The binder covers a mostly helical, heavily charged surface of a four-helix bundle copper-binding protein from Sphingobacterium. A glutamate-rich helix runs through the middle of the site, and neighbouring loops add histidine and methionine at its edge. The binder is an antibody Fv. All structures and binding effects described here are predicted by computation, and none is measured in a laboratory.

Target sequence: MAYDELVKRCIDLCQQCETACLTCADACLNEKDIDMLRDCIKTDLECAEICGVTARILALNGDFQKDIVRLCQQLCEACAEECEKHAGHGMEHCEACAKACRACAEACKKLVA

Starting design: VH: EVQLVQSGAEVKKPGASVKVSCKASGYTSTIFVIYWVRQAPGQGLEWIGEIRTYNNSTNFNEKFKSRATLTVDTSTSTAYLELSSLRSEDTAVYYCARLIIRSYWGQGTLVTVSS VL: DIQMTQSPSSLSASVGDRVTITCKASQNINKYLAWFQQKPGKAPKGLIYSASKLQSGVPSRFSGSGSGTDFTLTISSLQPEDFATYYCQQGYNNIITFGQGTKVEIK

Binder residues carry H: for the heavy chain or L: for the light chain, and target residues have no prefix. Numbering is sequential along each chain, not by an antibody scheme.

In the starting model, the heavy chain lies along the target helix from E77 to K85. The light chain covers H86 to H89 and reaches D33, M36 and E95. Each mutant is made from the running best, initially the starting design, and compared with it.

## Mutant 1: H:S29Y, H:Y54R

With H:S29Y and H:Y54R, predicted affinity falls. H:S29 in CDR-H1 hydrogen-bonds to E77, whereas the tyrosine finds no lasting partner. H:Y54 in CDR-H2 rests against A78 and E82 and hydrogen-bonds to E82; arginine trades this for salt bridges to D39 and E82. Elsewhere, CDR-H3 contacts shift and L:K31 lets go of H89. The new charge pairs apparently do not repay these losses, though neither change is tested alone.

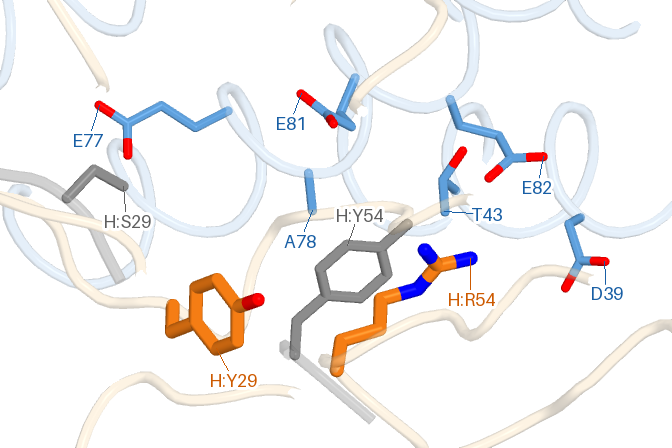
H:Y54R and H:S29Y near D39, E77, A78 and E82, with old side chains gray, new ones orange and target residues blue. Only one of the repeated predictions is pictured each time, with dashes for its possible hydrogen bonds; the text follows the consensus of the predictions, so the two can differ.

## Mutant 2: L:K31W, L:Y32S

L:K31W with L:Y32S gives a much poorer predicted binder. In CDR-L1, L:K31 touches H89 and makes a backbone hydrogen bond with it, while L:Y32 nestles among M36, H86 and H89 and hydrogen-bonds to H86. The mutant cannot be placed reliably on the target. Serine is probably too small to fill the ring's space, but the bulky tryptophan may also contribute.

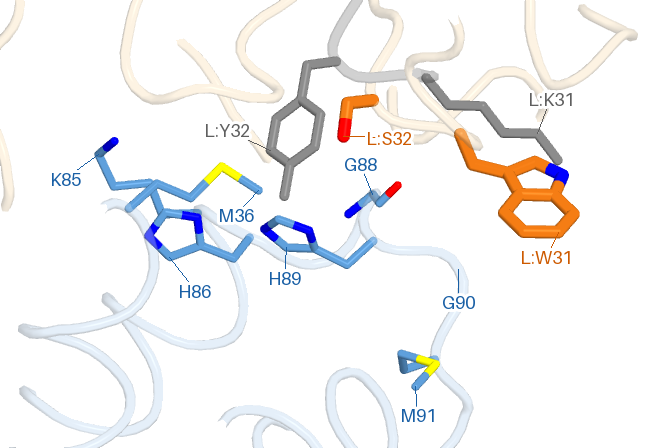
L:Y32S and L:K31W beside target M36, H86, H89 and M91.

## Mutant 3: H:I31L, H:E50R, L:Y32N

Combining H:I31L, H:E50R and L:Y32N is predicted to impair binding severely. Originally, H:I31 lies against E77 and A78, and H:E50 in CDR-H2 forms a salt bridge with K85. No dependable binding geometry emerges for the mutant. Placing a positive charge near K85 and removing the L:Y32 ring are both plausible causes.

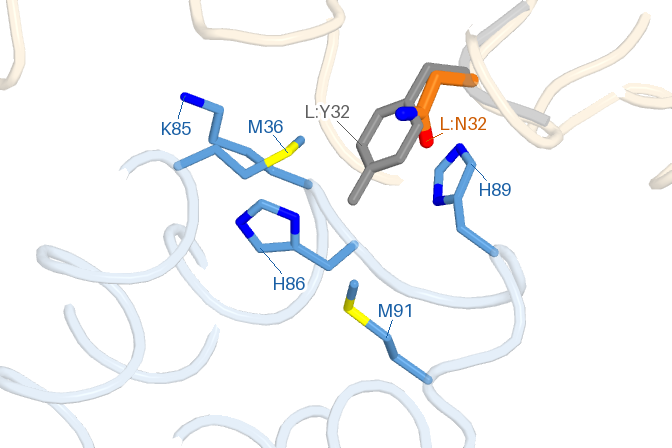
L:Y32N laid onto the earlier design's pose, near target M36, H86 and H89.

## Mutant 4: L:N30L, L:Y32V

After L:N30L and L:Y32V, predicted affinity decreases sharply. L:N30 only grazes H89, so the more obvious loss is the tyrosine's contact with M36, H86 and H89. Valine is hydrophobic but has neither a flat ring nor a hydroxyl. This explanation is tentative, since the changes come together and the mutant's placement is uncertain.

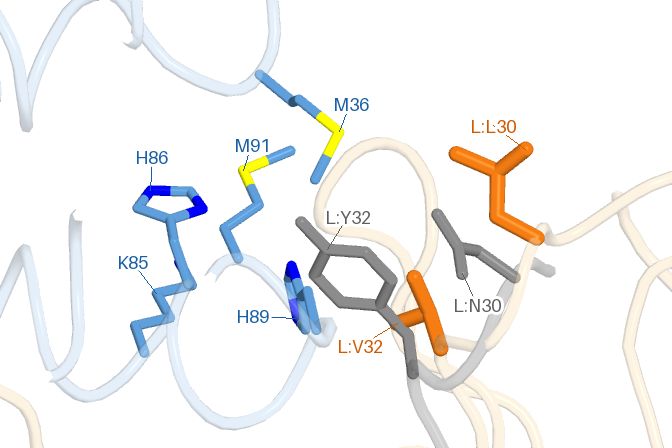
L:Y32V and L:N30L with target M36, H86 and H89.

## Mutant 5: H:E50Q, L:N93D

The mutant carrying H:E50Q and L:N93D is a far poorer predicted binder. Glutamine removes the charge that pairs with K85. L:N93 in CDR-L3 makes only glancing contact with M36, and aspartate brings a negative charge toward an already acidic target. Either could be unfavorable, and there is no trustworthy model of the complex to separate them.

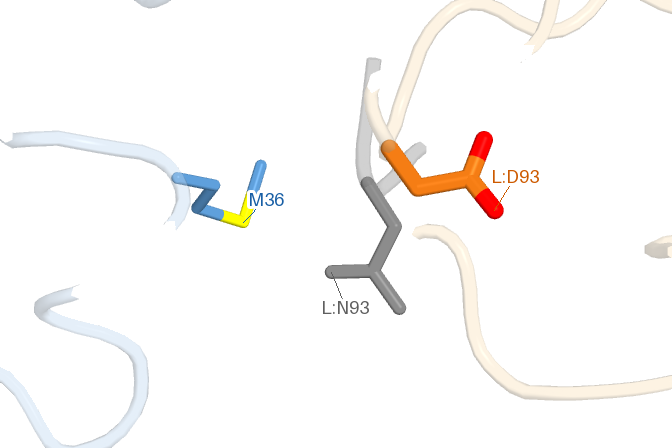
L:N93D laid onto the earlier design's pose, beside target M36.

## Mutant 6: H:Y54A

H:Y54A alone makes predicted affinity fall steeply. Alanine removes both the ring that covers A78 and E82 and the hydroxyl available to bond with E82, and the binder no longer settles into a convincing position. Because this is a single change, it shows that the side chain at H:54 matters, although it does not distinguish ring from hydroxyl.

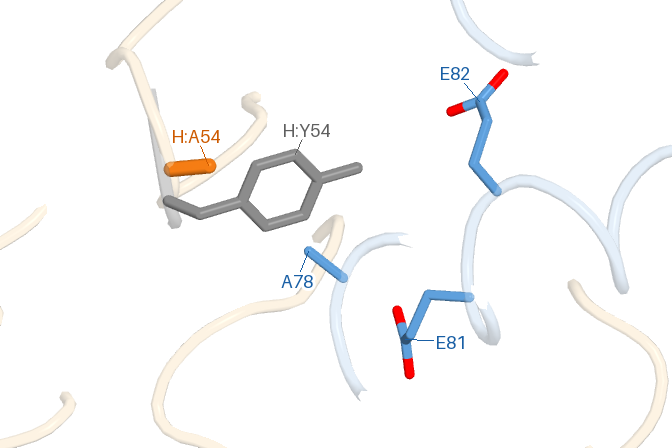
H:Y54A opposite target A78, E81 and E82.

## Mutant 7: H:Y27R, H:T28D, H:I31R

Together, H:Y27R, H:T28D and H:I31R are predicted to impair binding greatly. In the original CDR-H1, H:Y27 has no persistent target contact, H:T28 touches and hydrogen-bonds to K109, and H:I31 sits against E77 and A78. Aspartate near K109 and arginine near E77 look complementary, yet no reliable complex results. Matching charges may be a poor substitute for the loop's existing fit.

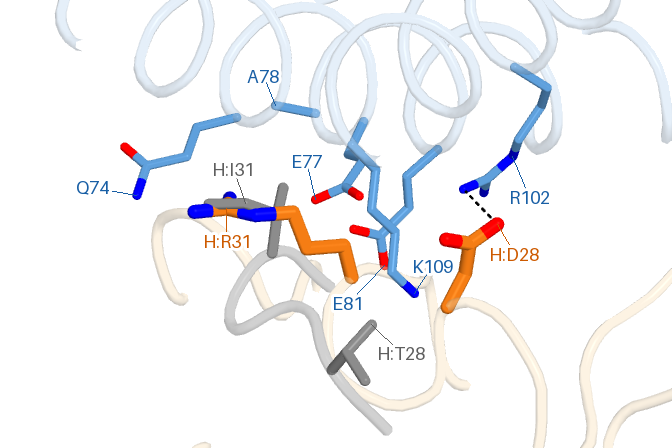
H:I31R and H:T28D near target E77, A78 and K109.

## Mutant 8: H:R102Q, L:Y32R

H:R102Q plus L:Y32R brings a large decrease in predicted affinity. H:R102 in CDR-H3 forms salt bridges with E81 and E84, although it also lies near the target's own R102. Glutamine cannot keep those charge pairs, and arginine at L:32 probably fits the methionine and histidines less well than tyrosine. The mutant's contacts are too uncertain to assign blame.

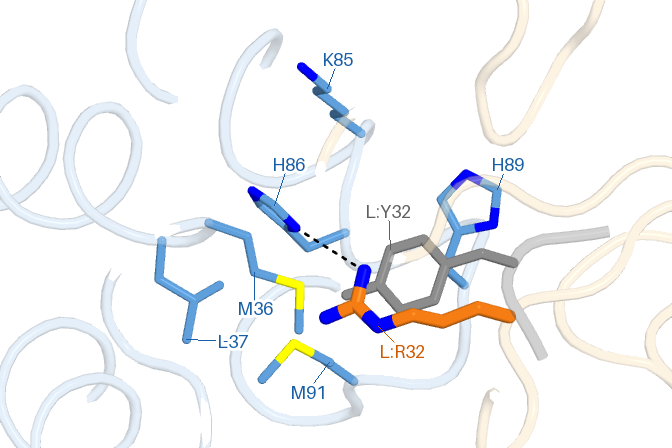
L:Y32R among target M36, K85, H86 and H89.

## Mutant 9: H:V33I

With H:V33I, predicted affinity rises. The valine in CDR-H1 only just reaches E81 and E82. Isoleucine, one carbon larger, presses against E81 and gains a backbone hydrogen bond with it. It probably fills a small gap while preserving valine's branched shape. This mutant becomes the running best.

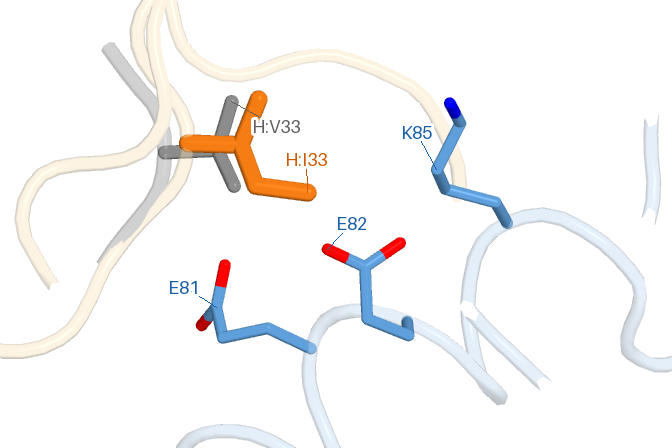
H:V33I next to target E81, E82 and K85.

## Mutant 10: H:Y35F, L:Y32F

H:Y35F and L:Y32F produce a much poorer predicted binder. Each change removes just a hydroxyl, yet the binding geometry becomes uncertain. H:Y35 has only marginal contact with K85, whereas L:Y32 hydrogen-bonds to H86. A ring alone may therefore be insufficient at L:32, though the H:Y35 hydroxyl could have a structural role of its own.

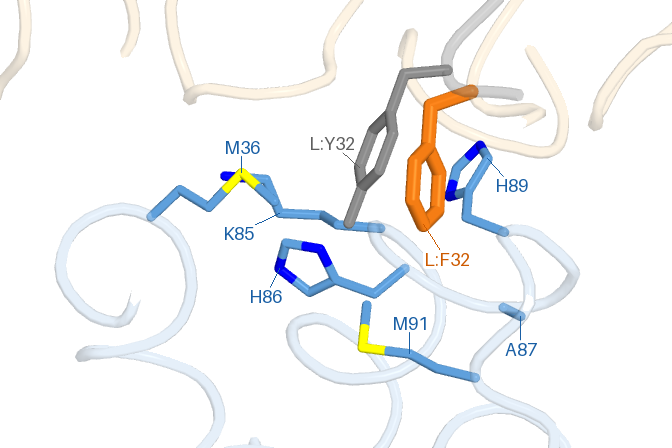
L:Y32F laid onto the earlier design's pose, with target M36, H86 and H89.

## Mutant 11: H:R52K, H:R102Y, L:K53R

The combination of H:R52K, H:R102Y and L:K53R is predicted to improve binding. Lysine at H:52 keeps the salt bridges to D39 and E82, and arginine at L:53 in CDR-L2 keeps the pairing with E95. H:Y102 gives up arginine's salt bridge to E81, but lies against E84 and hydrogen-bonds to both E84 and target R102.

Turning a like-charge encounter into a hydrogen bond is an attractive explanation, though no mutant isolates it. H:Y54 also gains contact with E81. All three changes are carried forward.

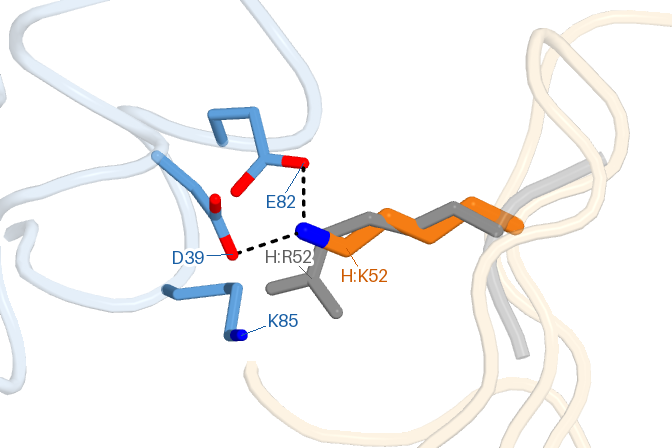
H:R52K with target D39, E82 and K85.

## Mutant 12: H:F32Y

H:F32Y leaves predicted affinity essentially unchanged. Either ring merely brushes E81, so the added hydroxyl seems to find nothing useful on the target. The running best keeps phenylalanine.

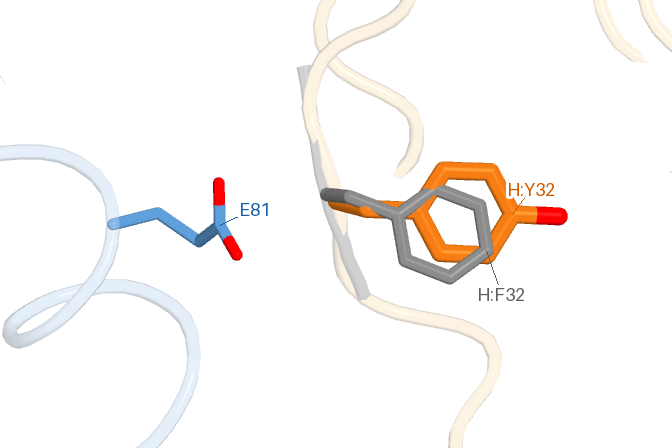
H:F32Y beside target E81.

## Mutant 13: H:Y54W, H:I100N

H:Y54W with H:I100N yields a better predicted binder. Tryptophan covers A78, E81 and E82 as tyrosine does, but without the hydrogen bond to E82. In CDR-H3, asparagine maintains isoleucine's contact with K85. Taken with the alanine and arginine mutants, this suggests that H:54 chiefly supplies a broad aromatic face against the helix. The gain could come from either change, and both enter the running best.

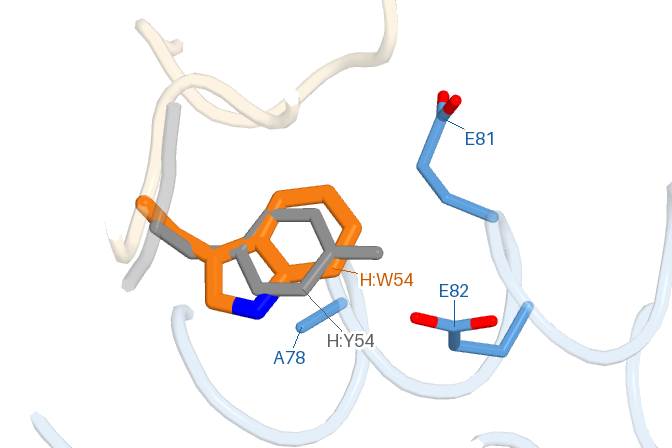
H:Y54W against target A78, E81 and E82.

## Mutant 14: H:N100K, L:Y32N, L:N94Y

On introducing H:N100K, L:Y32N and L:N94Y, predicted affinity falls a long way. L:N32 still touches H89 but loses M36 and H86, and the backbone hydrogen bond between L:K31 and H89 disappears. L:Y94 exchanges asparagine's hydrogen bond to K85 for contact with M36 and bonds to the backbone of D35 and M36. H:K100 stays against K85, now with a like charge. The new contacts appear not to compensate for the disruption around K85 and the histidines.

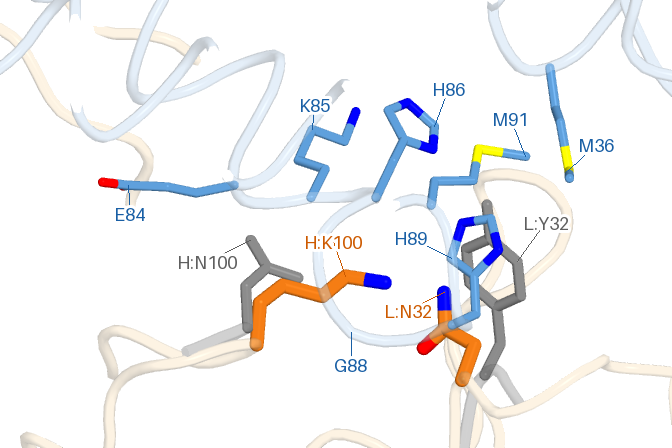
L:Y32N and H:N100K near target M36, K85, H86 and H89.

## Mutant 15: H:E50D

After H:E50D, predicted affinity stays about level. The shorter aspartate loses the salt bridge to K85 and makes no other stable contact, so that pairing seems dispensable. Since the glutamine and arginine mutants fare badly, negative charge here may still help, but both of those carry other changes. Glutamate is retained.

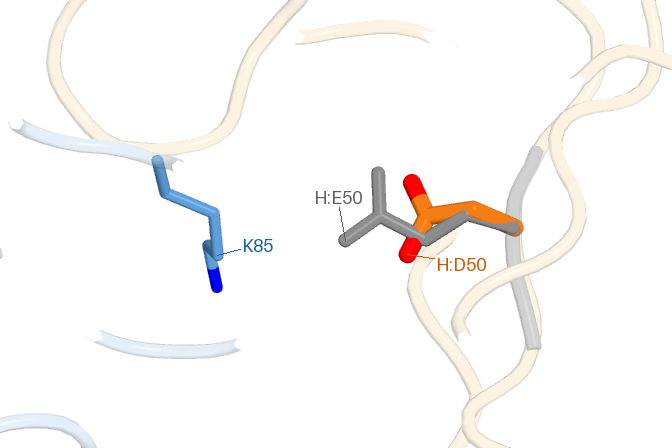
H:E50D opposite target K85.

## Mutant 16: H:Y35H, H:K52Y, L:L33I

H:Y35H, H:K52Y and L:L33I are jointly predicted to impair binding substantially. Tyrosine at H:52 touches E82 and hydrogen-bonds to E82 and K85, but forfeits the salt bridges to D39 and E82. Nearby, H:W54 loses contact with E82. The other changes remove only faint contacts, of H:35 with K85 and L:33 with H89. Losing the positive charge beside D39 and E82 is the likeliest cause, though it is not isolated.

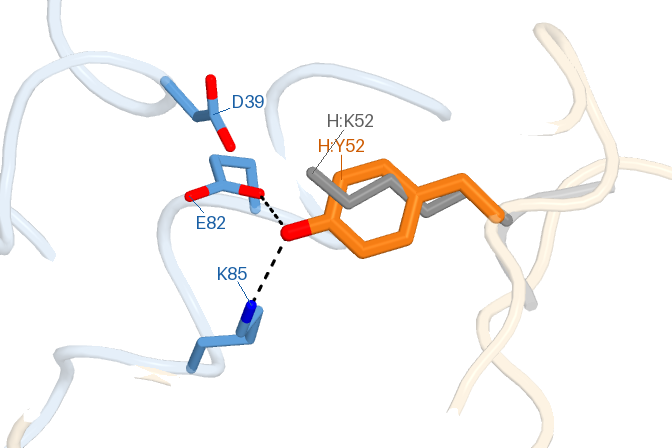
H:K52Y with target D39, E82 and K85.

## Mutant 17: H:F32D, L:Y32H, L:R53L

With H:F32D, L:Y32H and L:R53L, predicted affinity decreases greatly. Aspartate puts an acid near E81, histidine shortens the reach of L:32 toward M36 and H86, and leucine cannot form the salt bridge to E95. Any of these might matter, and the modelled complex is too uncertain to say which.

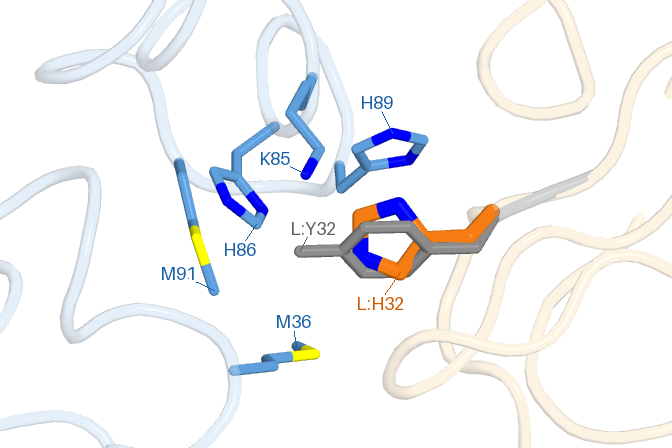
L:Y32H laid onto the earlier design's pose, near target M36, H86 and H89.

## The resulting design

Mutant 13 is the overall best and a far better predicted binder than the starting design, with a confidently modelled interface. It carries H:V33I, H:R52K, H:Y54W, H:I100N, H:R102Y and L:K53R.

Final design: VH: EVQLVQSGAEVKKPGASVKVSCKASGYTSTIFIIYWVRQAPGQGLEWIGEIKTWNNSTNFNEKFKSRATLTVDTSTSTAYLELSSLRSEDTAVYYCARLNIYSYWGQGTLVTVSS VL: DIQMTQSPSSLSASVGDRVTITCKASQNINKYLAWFQQKPGKAPKGLIYSASRLQSGVPSRFSGSGSGTDFTLTISSLQPEDFATYYCQQGYNNIITFGQGTKVEIK

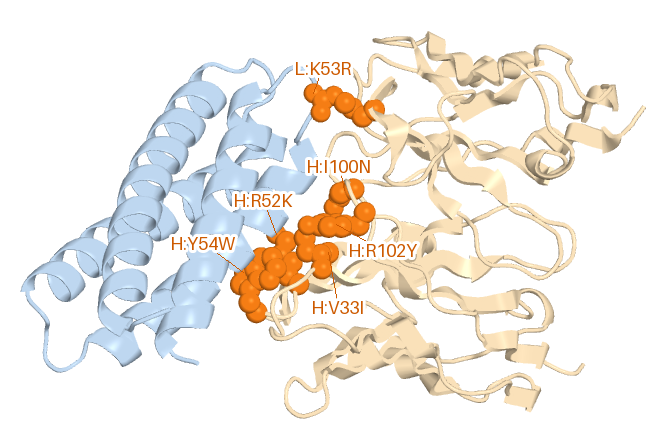
The whole final complex, with the target pale blue, the binder pale orange and side chains that differ from the start as orange spheres.

## What this target wants

The predictions favor close packing against the acidic helix: a large aromatic at H:54 over A78, E81 and E82, and isoleucine at H:33 against E81. Single changes support the importance of both positions.

Evidence from combined changes favors tyrosine at L:32, among M36, H86 and H89. Every mutant that replaces it is a far poorer predicted binder, even with phenylalanine or histidine. The favored designs also keep a positive side chain at H:52 for D39 and E82, and another at L:53 for E95. Neutral tyrosine appears to suit H:102, where E84 and target R102 present opposite charges, and either acid serves at H:50.

The predictions argue against shrinking H:54, replacing L:Y32, neutralizing H:52, or adding positive charge near K85 at H:50 or H:100. More broadly, they favor preserving snug packing over trading it for extra charge pairs, even on a surface this charged.